# Nanobody design against an Erwiniaceae protein

The target is the large polyvalent protein associated domain-containing protein from Erwiniaceae.

Target sequence: MIQRSQGRQVVSHIRKDLKIEFPGVKFSVKKQSIDSISINWTNGPTEKEVRRIIVKYSSDFVEIKYIFTDRHYSDVMKRKAVEMIIRKFGRYLDGEEITLERFNKGELYHVGQVYFRHGQGVQGEIKATLENMKE

Starting nanobody, numbered sequentially: QVQLQESGGGLVQAGGSLRLSCAASGSLSIFKVVGWYRQAPGKQRELVAHSTSGGNTRYADSVKGRFTISRDNAKNTVYLQMNSLKPEDTAVYYCNAAKPVGPIIMSRYWGQGTQVTVSS

Here is the predicted structure of the unmutated complex.
């Protein structure tokens, strides 16, 4: 079916575009299902930077309903983000210690609620920091 | 910004059942797709089940008829009911949610995982 081969062509085009734009970054670009594509990478560019490159595939393909972007972070990068937050707010906030271990466990949501309008405390602030960091 | 936390994993005998829970720290309603993935030792992470905001569900062939995904928006929680468990279902199970960030572009959020071990 021409629609199924069109999806494989989209995968190939995305791989080429990302390799040209971010030549040091290893991307995994795969069909996840008959109508979806998954793009995975670690550290590297932000989700926004990748989205800017792939947005041209959003509107012209009848076969593909979803393109998933999925950025992962190494422990080194997560520790750097935690350290940036500690530098800004201190190792303790609301009597709670801010650590990578607690971040990895999702234990910092309630910490610092009064300082962060997003409602997700230090947990959300570390995640937002990671999302804006690039390698 | 939402954090996802799985619970309900553990050791169970073959033929048994488990119910996994995934609590979101914020509103689950912002996600178009919620789901469960699993990763067995030495294998790649694979889709187990997902549910769209429109009510469509999809299951891996290996779990179809045995597993059921559901959500409770009032509790911001996604569930995976696992029945008739087999040793090959042994894996770390991850909650996943995806929200739109473009016309068809979705950004994924992951939990930390919960271990399920099925003994023979």
């Amino acid at each position: 079916m021409i629609q199924r081969s069109q999806g494989r062509q989209v995968v190939s085009h995305i791989r080429k575009d990302l390799k040209i734009e971010f030549p040091g970054v290893k991307f995994s670009v795969k069909k996840q299902s008959i109508d979806s594509i998954s793009i995975n990478w670690t550290n590297g560019p932000t989700e926004k930077e990748v989205r800017r490159i792939i947005v041209k595939y959003s509107s012209d393909f009848v076969e593909i309903k979803y393109i998933f972007t999925d950025r992962h972070y190494s422990d080194v990068m997560k520790r750097k983000a935690v350290e940036m937050i500690i530098r800004k707010f201190g190792r303790y906030l609301d009597g709670e210690e801010i650590t990578l271990e607690r971040f990895n466990k999702g234990e910092l949501y309630h910490v610092g609620q009064v300082y962060f309008r997003h409602g997700q405390g230090v947990q959300g602030e570390i995640k937002a920091t990671l999302e804006n960091m690039k390698e | 910004q939402v954090q996802l936390q799985e619970s309900g994993g553990g050791l169970v005998q073959a033929g048994g059942s488990l119910r996994l829970s995934c609590a979101a720290s914020g509103s689950l309603s912002i996600f178009k797709v919620v789901g469960w993935y699993r990763q067995a030792p030495g294998k790649q992470r694979e889709l187990v089940a997902h549910s769209t905001s429109g009510g469509n569900t999809r299951y891996a062939d290996s779990v179809k008829g045995r597993f059921t995904i559901s959500r409770d928006n009032a509790k911001n929680t996604v569930y995976l009911q696992m029945n008739s468990l087999k040793p090959e279902d042994t894996a770390v199970y991850y909650c996943n949610a995806a929200k739109p960030v473009g016309p068809i572009i979705m950004s994924r959020y992951w939990g930390q995982g919960t271990q399920v071990t099925v003994s023979s």

All structures and binding effects here are computed predictions, not measurements.

## Round 1

Relative to the starting design, is the P103V/I105R variant a tighter or a looser binder?

Prediction: Much looser.

Originally, binder Pro103 rests against target Ser58, and binder Ile105 against the target's helical Arg51, Ile54 and Val55. The variant has no reliable pose. A positive charge beside Arg51 and these hydrophobic residues may be unwelcome, though either replacement could be responsible.

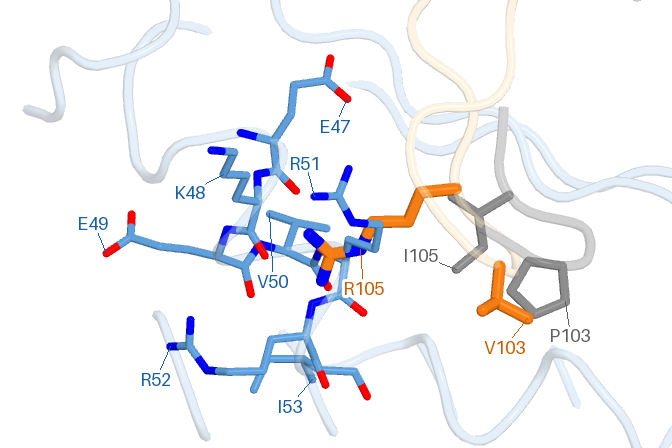
I105R and P103V laid onto the earlier pose near target Glu47 to Ile53, with old side chains gray, new ones orange and target residues blue. These views use one predicted model apiece and draw its polar contacts as dashes; the description keeps to bonds found in a majority of the models.

## Round 2

Would you expect P103T and I104D to help this binder engage the target?

Prediction: No, they should greatly hinder engagement.

Binder Ile104, in CDR3, lies against target Ser58, Lys65 and Ile67 and pairs backbones with Ile67. The variant cannot be placed confidently. Partly burying aspartate may be costly, as may losing proline's rigidity.

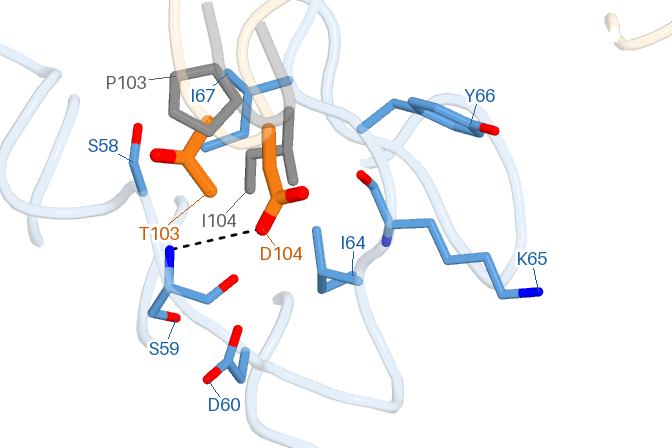
I104D and P103T near target Ser58, Lys65 and Ile67.

## Round 3

Should we expect S107T to leave binding intact, or change it?

Prediction: Change it, for the better.

Binder Ser107 only grazes target Glu47 and Thr69, whereas threonine packs against Glu47 and hydrogen-bonds to Thr69. Its added methyl probably fills space and orients the hydroxyl. The binder's framework residues Gln3 and Leu4 also gain hydrogen bonds to target Gly124 and Lys127, respectively. This variant becomes the current lead.

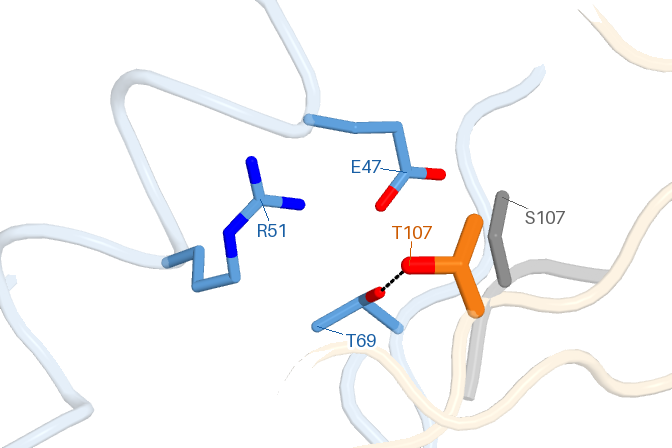
S107T with target Glu47, Arg51 and Thr69.

## Round 4

Do V101A and I104T render the binder less effective?

Prediction: Yes, far less effective.

Both shorten CDR3 side chains that touch the target: Val101 at target Arg51, and Ile104 at target Ser58, Lys65 and Ile67. No dependable pose emerges, perhaps because too little packing surface remains.

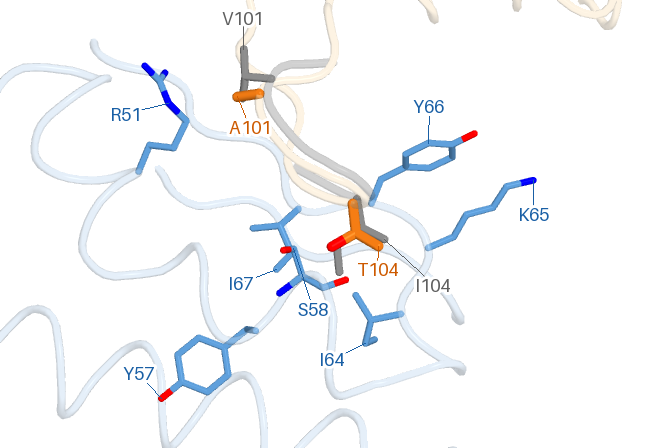
I104T and V101A near target Arg51, Ser58, Lys65 and Ile67.

## Round 5

Compared with the current lead, does the V33I/V101Y variant bind more tightly or more loosely?

Prediction: More tightly.

In the binder's CDR1, Ile33 reaches target Phe68, which valine did not steadily touch. Binder Tyr101 keeps the contact with target Arg51, plausibly offering the arginine a broader, aromatic surface. Binder Thr107 gains a hydrogen bond to Arg51, while binder Leu4 loses its bond to target Lys127. Both replacements carry forward, their separate contributions unknown.

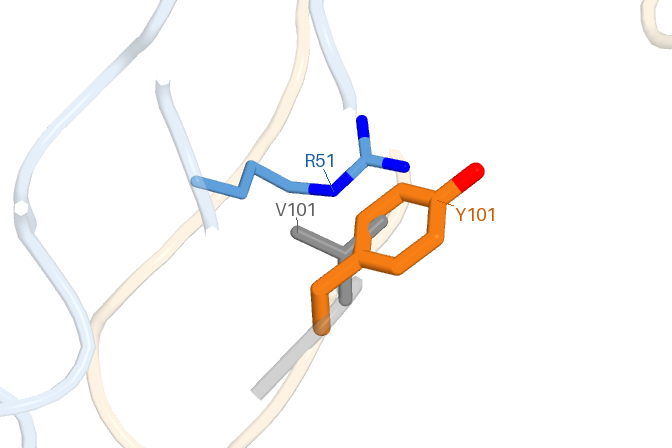
V101Y beside target Arg51.

## Round 6

Would you expect I33G and T107H to help engagement?

Prediction: No, they should hinder it severely.

Glycine at binder position 33 gives up the contact with target Phe68. Binder His107 hydrogen-bonds to target Glu47 but forfeits threonine's bonds to Arg51 and Thr69. The new bond probably cannot repay these combined losses.

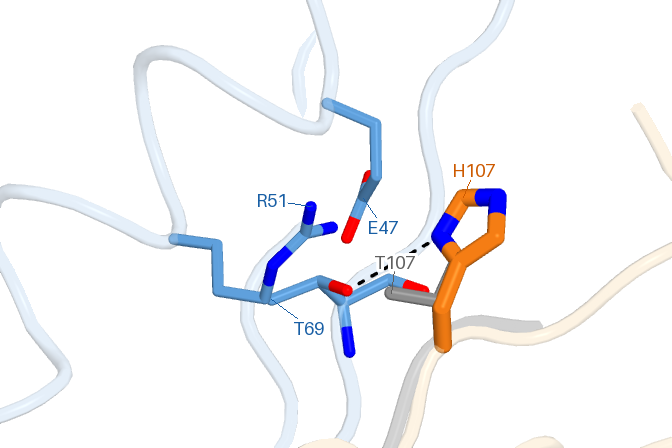
T107H with target Glu47, Arg51 and Thr69.

## Round 7

Should G102L leave binding intact, or change it?

Prediction: Change it, much for the worse.

Binder Gly102 has no steady target contact, while leucine touches target Val55 and Ser58. Other contacts appear too, but binder Met106 loses its backbone pairing with target Thr69, and the binder's N-terminus loses some packing. Glycine may permit a CDR3 shape that leucine distorts.

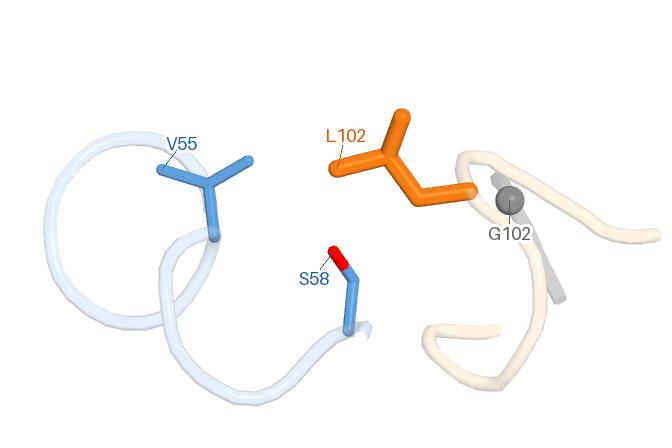
G102L beside target Val55 and Ser58.

## Round 8

Do I104Q and M106L make the binder less effective?

Prediction: No, more effective.

Binder Gln104 gives up isoleucine's packing on target Tyr66 and Ile67, but keeps Ser58 and Lys65 and adds a hydrogen bond to the Ile64 backbone. Its long, neutral side chain may reach a partner that aspartate and threonine cannot. Binder Leu106, like methionine, sits against target Tyr66 and Phe68, and the backbone pairing with Ile67 and Thr69 holds. The pair joins the current lead.

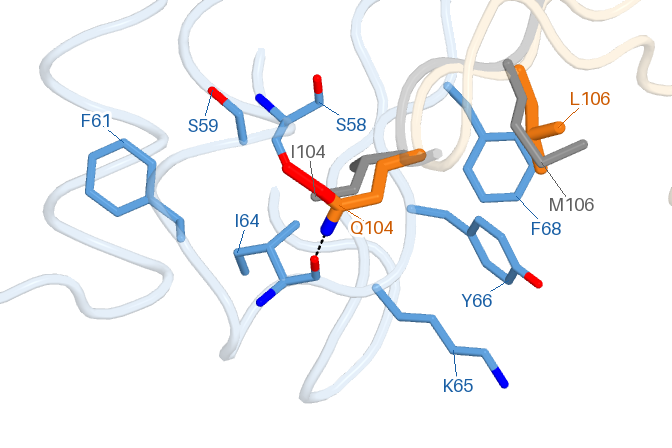
I104Q and M106L near target Ser58, Ile64, Lys65, Tyr66 and Phe68.

## Round 9

Is the G102L/L106Y variant a tighter or a looser binder than the current lead?

Prediction: Much looser.

Binder Leu102 again meets target Val55 and Ser58. Binder Tyr106 keeps leucine's contacts with target Tyr66 and Phe68, while binder Gln3 loses its bond to target Gly124. G102L is unfavorable alone, so this says little about tyrosine.

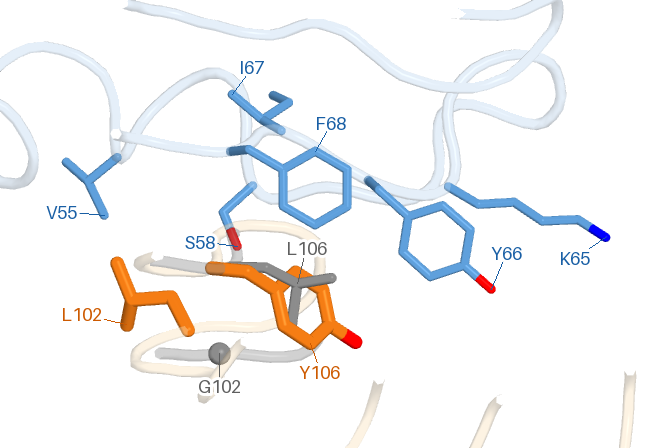
L106Y and G102L near target Val55, Ser58, Tyr66 and Phe68.

## Round 10

Would you expect N56S and Q104I to help the binder engage?

Prediction: No, they should hinder it.

Binder position 56, in CDR2, makes no steady contact with either side chain. Restoring binder Ile104 recovers packing on target Ile67 but removes the bond to the Ile64 backbone. That loss is the likelier cause, and binding is predicted to fall even though binder Arg108 gains a salt bridge to target Asp70.

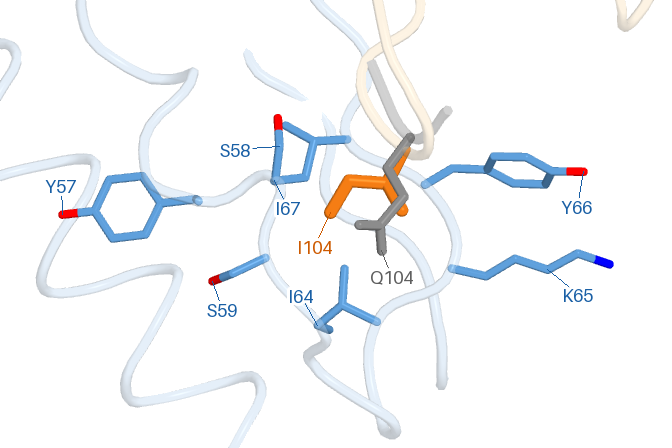
Q104I near target Ser58, Ile64, Lys65 and Ile67.

## Round 11

Should we expect G102L and Q104I to preserve binding, or change it?

Prediction: Change it, greatly for the worse.

Binder Leu102 touches target Val55, and binder Ile104 lacks glutamine's bond to target Ile64. Binder Ile105 shifts from target Val55 to Ile67, and binder Trp110 stops packing against target Asp70. The rearrangement again suggests that leucine disturbs the loop.

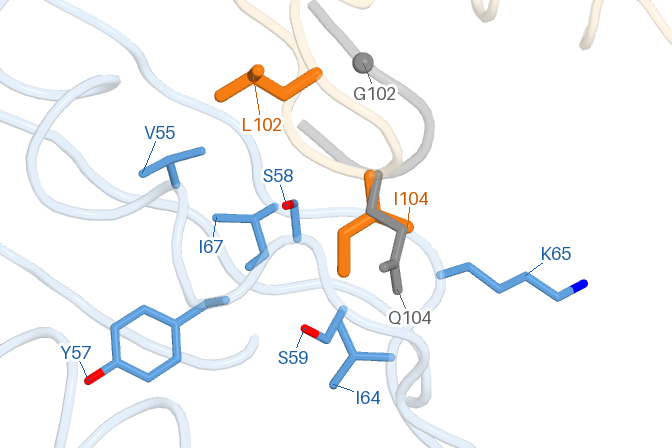
Q104I and G102L near target Val55, Ser58, Ile64 and Ile67.

## Round 12

Do K32T and L106Y render the binder less effective?

Prediction: Yes, far less effective.

In CDR1, binder Lys32 lies against target Tyr66, a contact the shorter threonine loses. Binder Tyr106 retains packing on target Tyr66 and Phe68. Lost reach at 32 and extra bulk at 106 could both contribute.

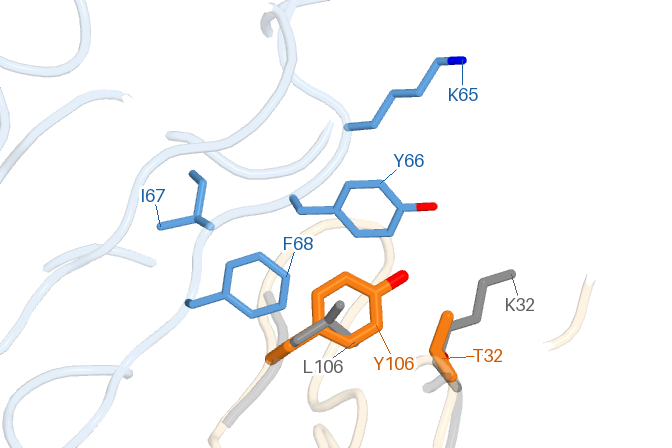
L106Y and K32T near target Tyr66 and Phe68.

## Round 13

Relative to the current lead, is the I30R/Q104I variant tighter or looser?

Prediction: Looser.

Binder position 30, in CDR1, has no steady contact before or after. Binder Ile104 adds packing on target Phe61 and Ile67 but surrenders the Ile64 bond. Other contacts come and go, yet the echo of round 10 suggests glutamine suits this site better.

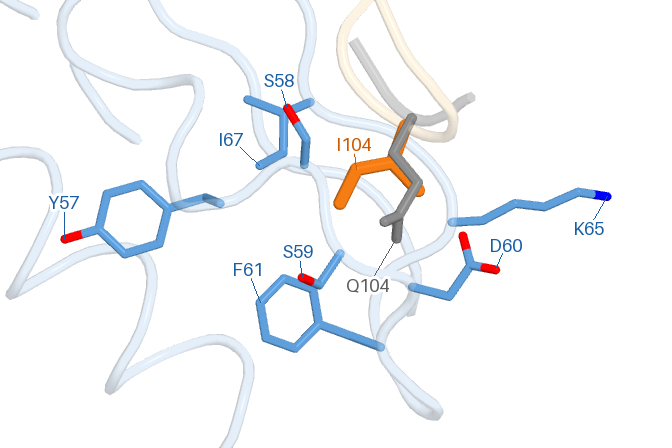
Q104I near target Ser58, Phe61, Lys65 and Ile67.

## Round 14

Would you expect K32Y and L106Y to help engagement?

Prediction: No, they should hinder it greatly.

Both binder tyrosines keep their predecessors' partners: target Tyr66 for position 32, and Tyr66 and Phe68 for 106. The contacts do not explain the drop, though two added rings may crowd this aromatic patch.

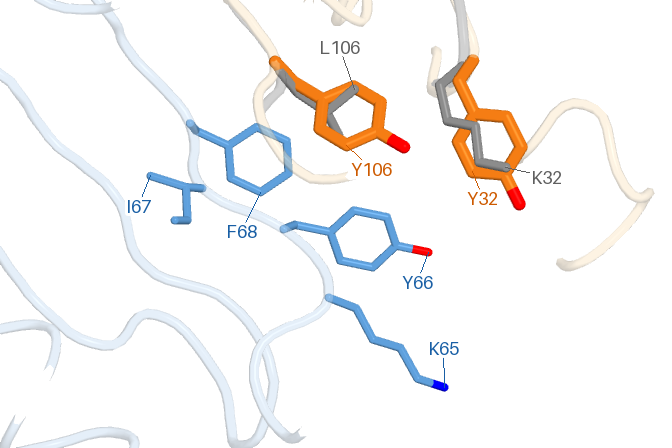
L106Y and K32Y near target Tyr66 and Phe68.

## Round 15

Should I30R and L106Y leave binding intact, or change it?

Prediction: Change it, for the worse.

Binder Arg30 makes no steady contact, and binder Tyr106 keeps leucine's partners. Binder Arg108 gains a bond to target Gln32, while binder Gln3 loses its bond to target Gly124. Every variant containing L106Y fares worse, which casts suspicion on it, although it is never tried alone.

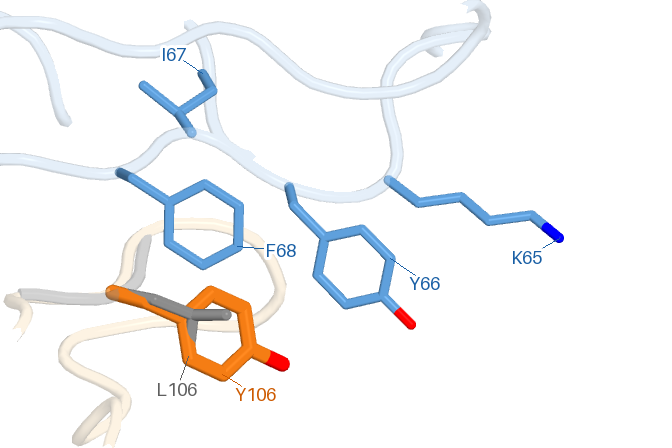
L106Y near target Tyr66 and Phe68.

## The best design

The round 8 design, carrying V33I, V101Y, I104Q, M106L and S107T, is best overall and is predicted to bind far better than the start.

Final sequence: QVQLQESGGGLVQAGGSLRLSCAASGSLSIFKIVGWYRQAPGKQRELVAHSTSGGNTRYADSVKGRFTISRDNAKNTVYLQMNSLKPEDTAVYYCNAAKPYGPQILTRYWGQGTQVTVSS

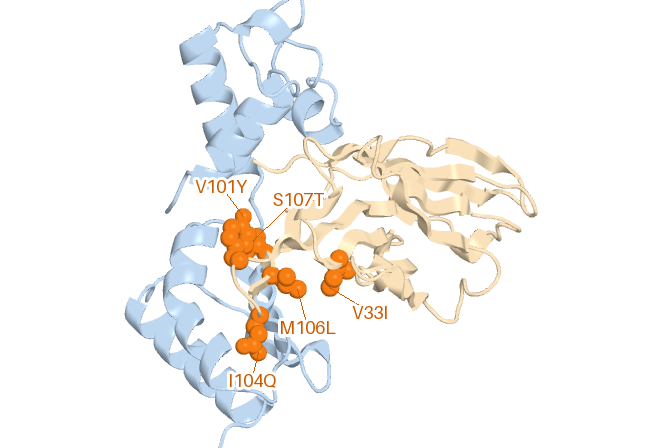
The whole final complex, with the target pale blue, the binder pale orange and changed side chains as orange spheres.

## What this target wants

The predictions favor a CDR3 whose residues 104, 106 and 108 pair backbones with the target strand at Ile67 and Thr69. The target's Tyr66 and Phe68 appear to suit nonaromatic partners with enough reach: binder Lys32, Ile33 and Leu106. Binder Arg108 and Trp110 meet target Asp70, with framework contacts around target Gly124 and Lys127 extending the interface.

Along the target helix from Glu47 to Ser58, the favored binder has aromatic Tyr101, hydrophobic Ile105 and a small hydroxyl-bearing Thr107. Its Gln104 supplies a long, neutral donor to the target's Ile64 backbone.

The predictions argue most directly against leucine in place of binder Gly102. With less certainty, because these replacements come in pairs, they disfavor replacing Pro103 or Lys32, shrinking 33 or 101, short polar residues at 104, arginine at 105, tyrosine at 106 and histidine at 107.